# Design review: a minibinder for a DUF5071 domain-containing protein

Target, a DUF5071 domain-containing protein: MADAMWMKLRKVPWAKFKMAPASKKQVPRILEALASRKGPRAMKAGHDMWVALCSGQVWPAAEPAFPFLVDILGIAQPEVQGEVLDLFLKFATVPNDETAEDWHKRLRMQLHNEHRFINKLSHSQDAIVADKAERLLEMI

Starting minibinder: MTEEEVEKIINEQVLKRVSQFDDALEKLEKNPKNKDAIERAKELIKEIRNVFKVIAEEHPEKEEEFELYLEDLESELAEFEKLQ

All structures and binding effects described here were computed and have not been tested by experiment.

## Round 1: V6M and E7D

Both mutations lay in binder helix 1, where V6 had no stable target contact and E7 rested on target M7 and formed a salt bridge with target K11. Modeling of the pair indicated improved binding, and it became the running best.

M6 also lacked a stable contact. The shorter D7 stayed against target M7, while binder E3 took over the bridge to target K11. This rearrangement may have helped, but neither mutation could be credited alone.

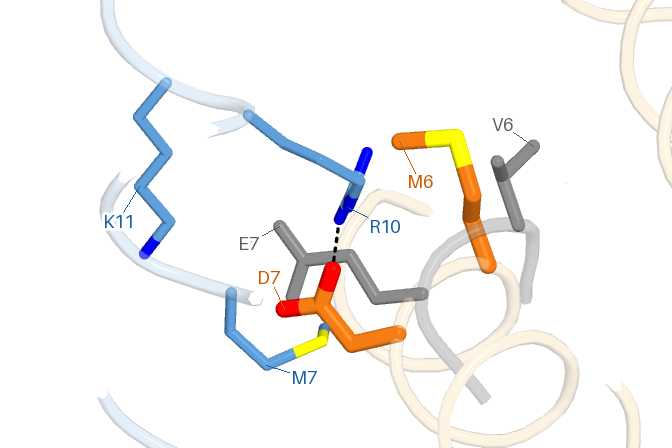
E7D and V6M near target M7, R10 and K11, with old side chains gray, new ones orange and target residues blue. Each close-up shows one of several predicted models, with close polar atoms joined by dashes; a bond that most other predictions lack is treated as absent in the text.

## Round 2: E76L

E76, in binder helix 3, lay against target K25 and R29 and formed salt bridges with R29 and R37. The E76L variant was predicted to bind far less tightly than the running best and was dropped.

It could not be placed reliably on the target. Leucine probably left this cluster of positive side chains without an important countercharge.

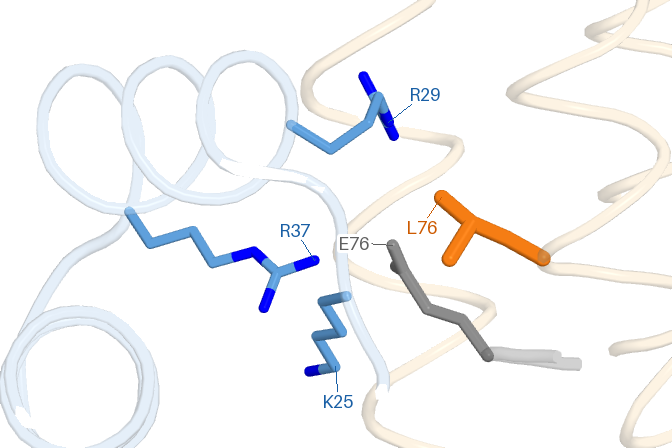
E76L with target K25, R29 and R37.

## Round 3: E29K

E29, in binder helix 1, leaned on target R41 and formed a salt bridge with it. Following E29K, predicted binding was sharply reduced, and glutamate was retained.

No dependable complex emerged. Reversing the charge likely turned attraction to the arginine into repulsion.

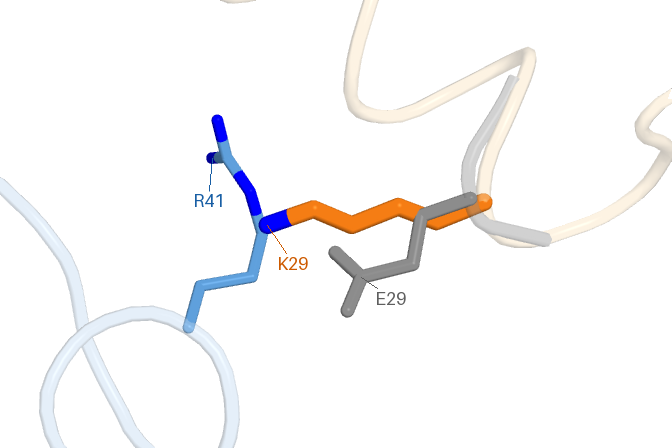
E29K laid onto the earlier pose, with target R41.

## Round 4: L25T and L73Q

Binder L25, in helix 1, only grazed target R29, R37 and R41, while L73, in helix 3, sat against target R29. Modeling indicated severely impaired binding, and both leucines stayed.

The binder's placement was uncertain. Polar replacements may have removed cover for the arginines' hydrocarbon stems or loosened the binder's own helix packing, though the two effects could not be separated.

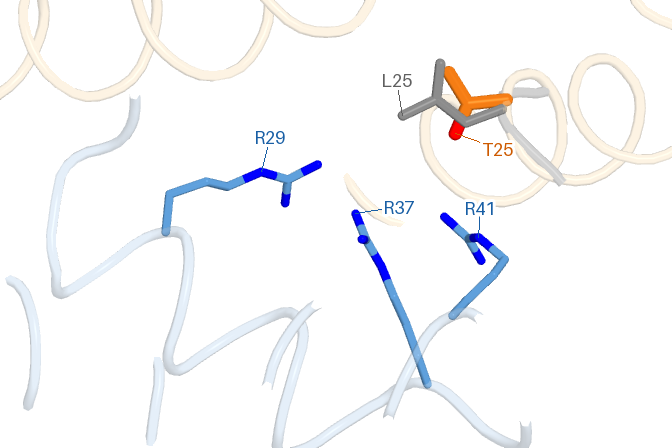
L25T laid onto the earlier pose, with target R29, R37 and R41.

## Round 5: I10D and D72K

I10, in binder helix 1, packed against target W6 and M7. D72, in helix 3, contacted target K25, Q26 and R29 and hydrogen-bonded to the Q26 backbone. This variant was expected to bind much more weakly than the running best and was discarded.

It had no reliable binding geometry. Either mutation could have been responsible, since one put a charge against a hydrophobic patch and the other put lysine among positive residues.

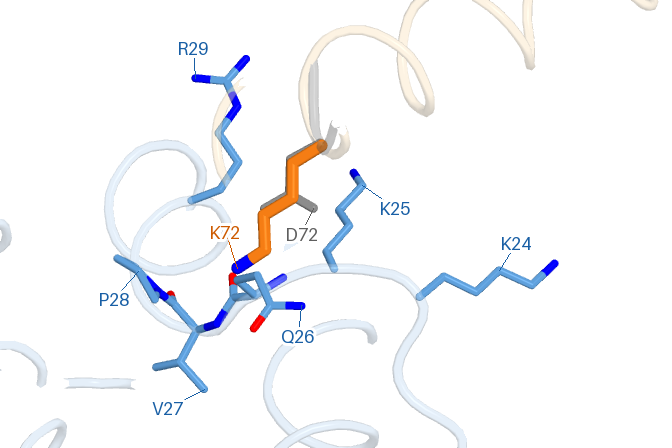
D72K laid onto the earlier pose, with target residues K24 through R29.

## Round 6: L25H

Binder L25 lay at the fringe of target R29, R37 and R41. With histidine there, computed binding was reduced, and the mutation was not kept.

H25 hydrogen-bonded to target R37, but binder E3 lost its bridge to target K11. The new bond apparently did not make up for replacing a nonpolar side chain, although the contacts left the cause unclear.

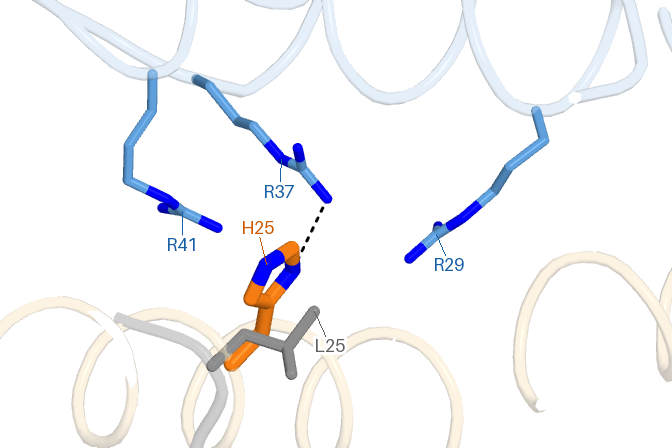
L25H with target R29, R37 and R41.

## Round 7: L25M

The same binder leucine, in light contact with the target arginines, became methionine. Modeling showed essentially unaltered binding, so the running best stood.

M25 just brushed target R41, and binder D22 lost its bridge to target R37 at no evident cost. Set beside histidine, this suggested that nonpolar character suited position 25 better than an added hydrogen bond.

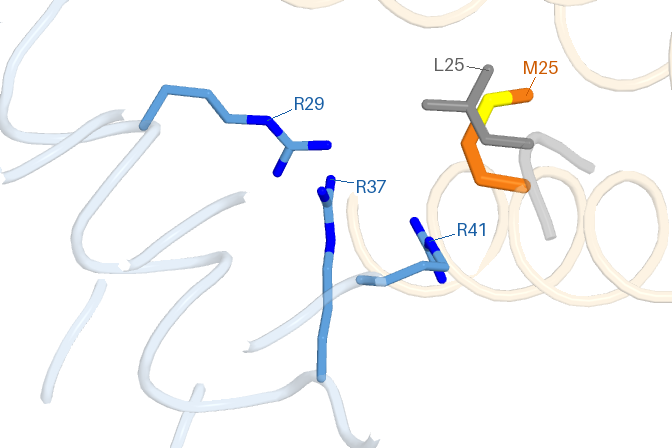
L25M with target R29, R37 and R41.

## Round 8: E29R and L73A

Binder E29 paired with target R41, and binder L73 lay against target R29. The double variant was predicted to bind far less tightly than the running best and was set aside.

No trustworthy pose was found. Like lysine in round 3, arginine probably repelled target R41. That could have sufficed, so the cost of shortening L73 remained unknown.

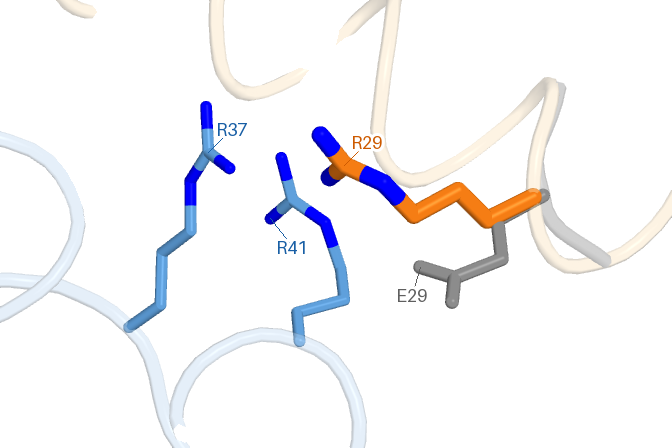
E29R laid onto the earlier pose, with target R37 and R41.

## Round 9: D72I

Binder D72 sat against target K25, Q26 and R29, hydrogen-bonding to the Q26 backbone. After D72I, predicted binding fell steeply, and aspartate was retained.

The model could not settle on a complex. Isoleucine offers neither negative charge nor a side-chain hydrogen bond, and the same losses may have contributed with lysine in round 5.

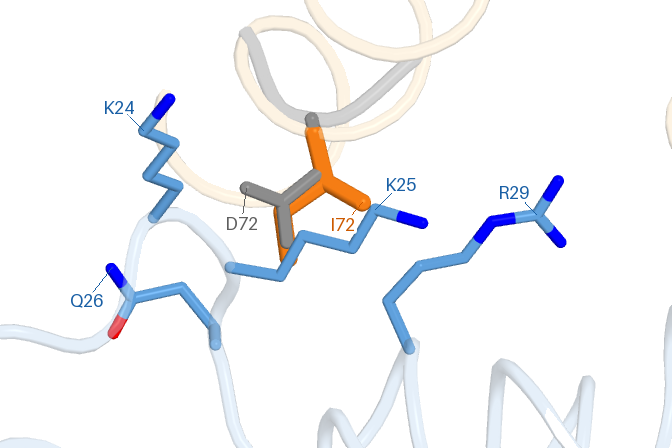
D72I laid onto the earlier pose, with target K24, K25, Q26 and R29.

## Round 10: N11K

N11, in binder helix 1, had no persistent contact with the target. Modeling of N11K indicated greatly improved binding, making it the running best.

The new lysine packed against target M7. Binder V18 gained contact with target W6 and binder E76 bridged to target K25, while binder D22 lost its bridge to target R37 and binder Y69 left W6. Lysine's long hydrocarbon stem probably reached a nonpolar surface that asparagine could not.

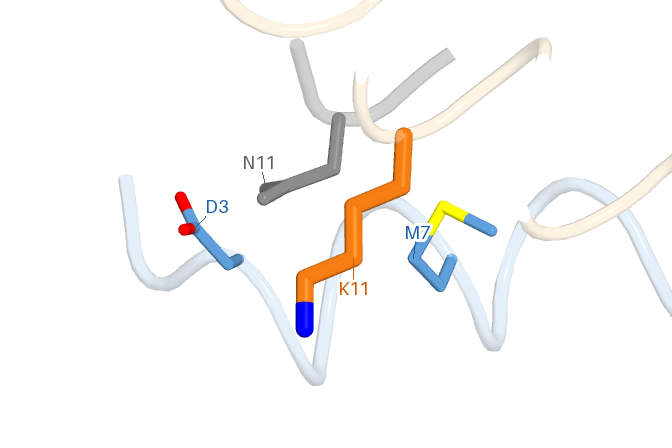
N11K with target D3 and M7.

## Round 11: D7E and K11N

These mutations restored starting residues in binder helix 1. D7 by now formed a salt bridge with target K11, and the binder's own K11 rested on target M7. The variant was expected to bind far more weakly than the running best and was not adopted.

E7 touched target M7 without the bridge, and N11 merely skimmed target D3. The contacts gained by binder V18 and E76 vanished, while those lost by D22 and Y69 returned. Given round 10, removing the lysine likely explained much of the decline.

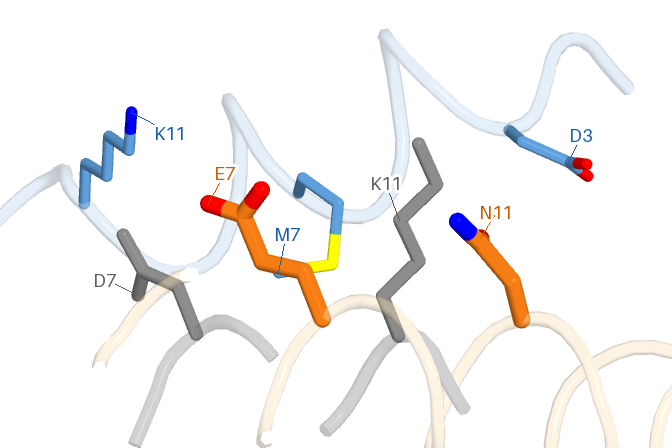
D7E and K11N with target D3, M7 and K11.

## Round 12: E65M

E65, in binder helix 3, formed a salt bridge with target R10. Following E65M, modeled binding was reduced, and glutamate stayed.

The binder shifted, with M65 against target W6. Binder E3 switched from target K11 to R10 and binder K11 paired with target D3, but binder D7 lost its bridge and I10 left target M7. The acid at position 65 may have helped hold the helices in register.

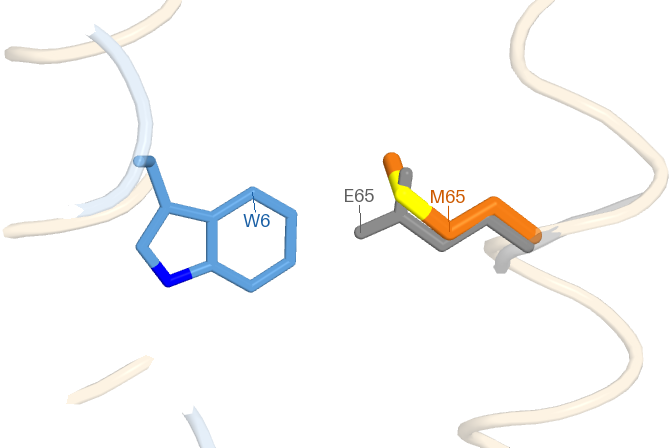
E65M with target W6, the old binder laid onto the new pose.

## Round 13: K62Y and E74F

In binder helix 3, K62 had only marginal contact with target R10, and E74 had no lasting target contact. This variant was predicted to bind more tightly and replaced the running best.

Y62 packed against target W6 and R10, while F74 stayed out of contact. The pose shifted, bringing binder E3 and M6 onto target M7 and binder D7 onto target A4. Binder I10 and K11 left target M7, and D7 lost its salt bridge. An aromatic ring plausibly suited tryptophan and arginine better than lysine did, but tyrosine was never tested alone.

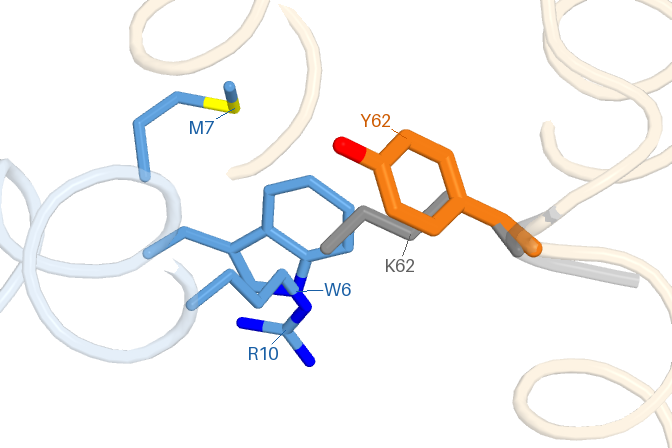
K62Y with target W6, M7 and R10, the old binder laid onto the new pose.

## Round 14: D22V and Y62F

D22, in binder helix 1, lay against target R37 and K38, bridging to R37 and hydrogen-bonding to the K38 backbone. Binder Y62 rested on target W6 and R10. Modeling indicated greatly impaired binding, and neither mutation was kept.

The complex was poorly defined. Losing aspartate's polar interactions seemed the likelier cause, since phenylalanine preserved the ring, but a role for the tyrosine hydroxyl could not be excluded.

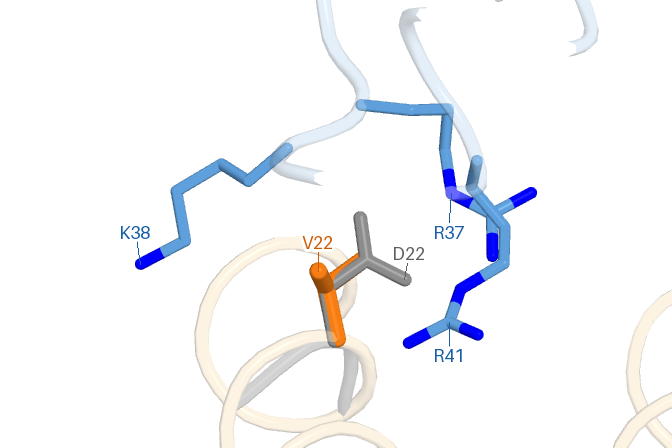
D22V laid onto the earlier pose, with target R37, K38 and R41.

## Round 15: E3M and E65I

E3, in binder helix 1, touched target M7 and bridged to target K11. Binder E65 bridged to target R10, though it also lay near the like-charged target E32. The variant was expected to bind much less tightly than the running best and was dropped.

In a shifted pose, M3 had no stable contact and I65 lay against target R10. Binder D22, D23 and E26 gained bridges to target R29 or R41, which apparently could not offset those lost by the mutated glutamates and by binder K11, which parted from target D3.

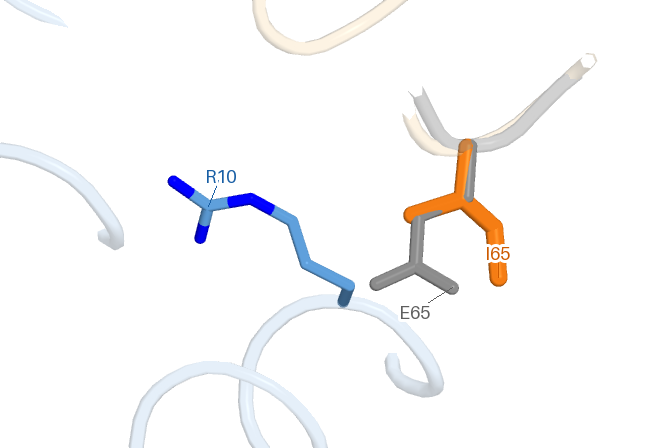
E65I with target R10, the old binder laid onto the new pose.

## Round 16: F21Y

F21, in binder helix 1, made glancing contact with target R37. After F21Y, predicted binding was about the same, and phenylalanine remained.

Y21 grazed the same arginine, so the added hydroxyl apparently found no useful partner.

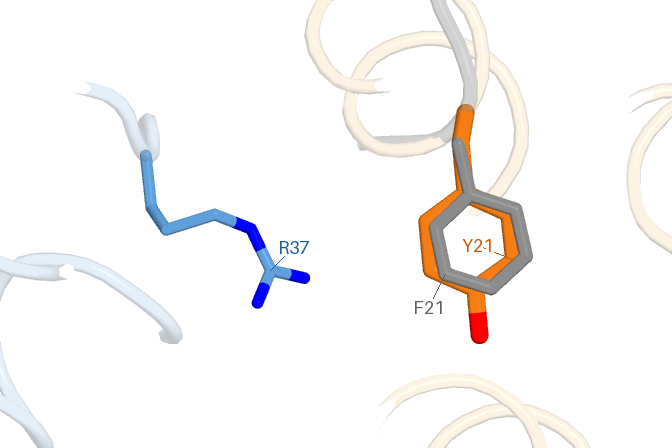
F21Y with target R37.

## Round 17: S19E and D22E

In binder helix 1, S19 hydrogen-bonded to target K38, while D22 engaged target R37 and the K38 backbone. Modeling indicated severely impaired binding, leaving the running best in place.

The binder moved, and E19 came near the like-charged target D3. E22 bridged to target R29, R37 and R41 but lacked the backbone bond. Binder E3 and M6 left target M7, although V14 and L15 gained contact with target W6. Repulsion and the lost hydrogen bonds may have outweighed the new interactions.

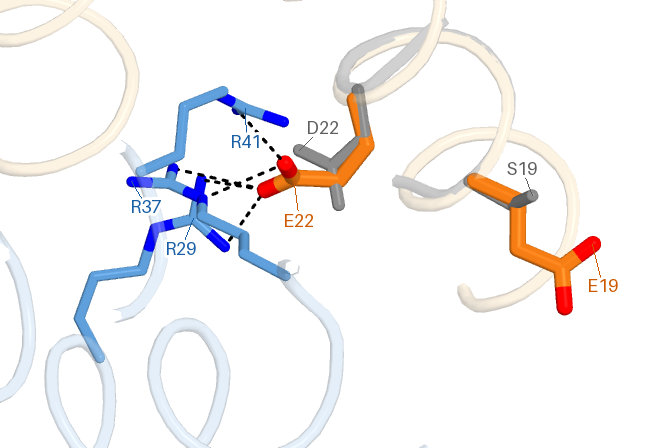
D22E and S19E with target R29, R37 and R41, the old binder laid onto the new pose.

## Round 18: I38V

I38, in binder helix 2, had no sustained target contact. The I38V variant was predicted to bind about as tightly as the running best and was not carried forward.

V38 also stayed clear of the target, which likely explained why this small trim mattered little.

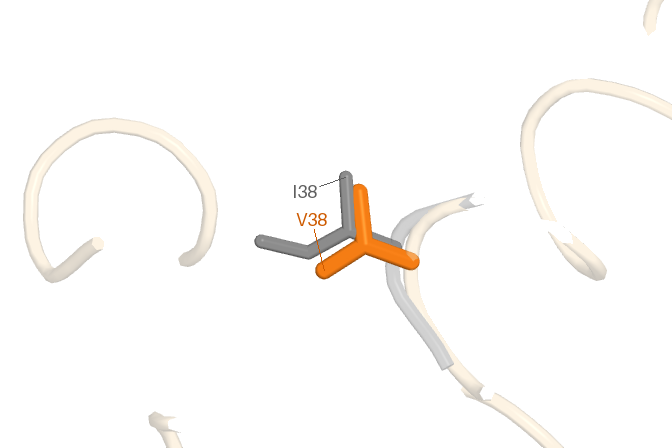
I38V, with no target residue close enough to be drawn.

## Round 19: L15N and D22E

In binder helix 1, L15 lay against target D3 and S36, and D22 held target R37 and the K38 backbone. Following these mutations, computed binding was greatly reduced, and both were discarded.

The pose shifted, with N15 touching target W6 and hydrogen-bonding to target R10. As in round 17, E22 bridged to target R29, R37 and R41, and binder E3 and M6 left target M7. The recurrence suggested that the longer acid pulled the helix out of register, although D22E was never tested alone.

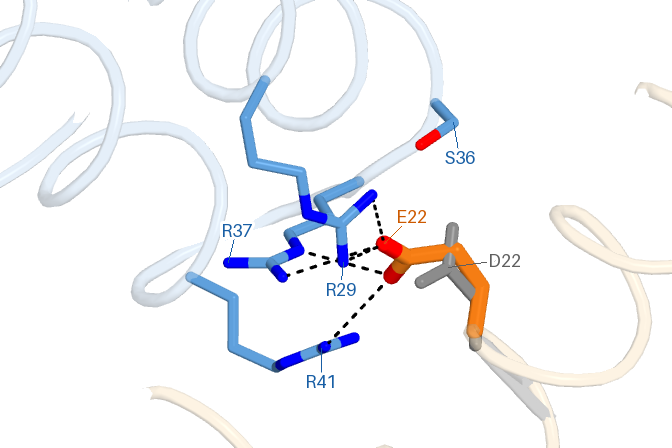
D22E with target R29, S36, R37 and R41, the old binder laid onto the new pose.

## The best design and what the predictions favor

The best design came from round 13 and carried V6M, E7D, N11K, K62Y and E74F. It had a confidently modeled interface and was predicted to bind far better than the starting binder.

Its sequence: MTEEEMDKIIKEQVLKRVSQFDDALEKLEKNPKNKDAIERAKELIKEIRNVFKVIAEEHPEYEEEFELYLEDLFSELAEFEKLQ

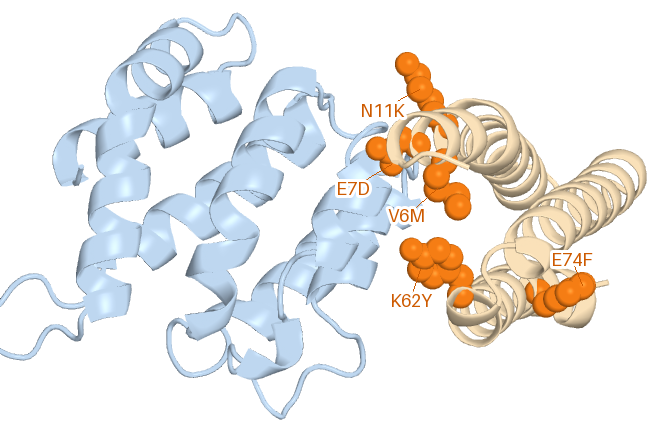
The final complex, with the target pale blue, the binder pale orange and side chains that differ from the start as orange spheres.

The predictions favored acidic binder residues facing the target's basic surface. In the best design, binder E29 paired with target R41, D72 with target K25 and R29, and E76 with target R37, and each was very costly to replace even alone. Binder E65, opposite target R10, also preferred its acid. Evidence for keeping binder E3 and the short D22 came only from paired mutations.

Around target W6 and M7, the predictions favored nonpolar and aromatic packing, supplied by binder M6, I10, Y62 and F66. Lysine at binder position 11 gave the clearest single gain and ultimately paired with target D3. Binder position 25 accepted leucine or methionine, while conservative changes at 21 and 38 made little difference.

The modeling argued against giving the binder's anchoring acids positive or hydrophobic replacements, and more tentatively against making its I10, L15 or L73 polar. New salt bridges or hydrogen bonds did not by themselves improve predicted binding, particularly when they came at the expense of established contacts.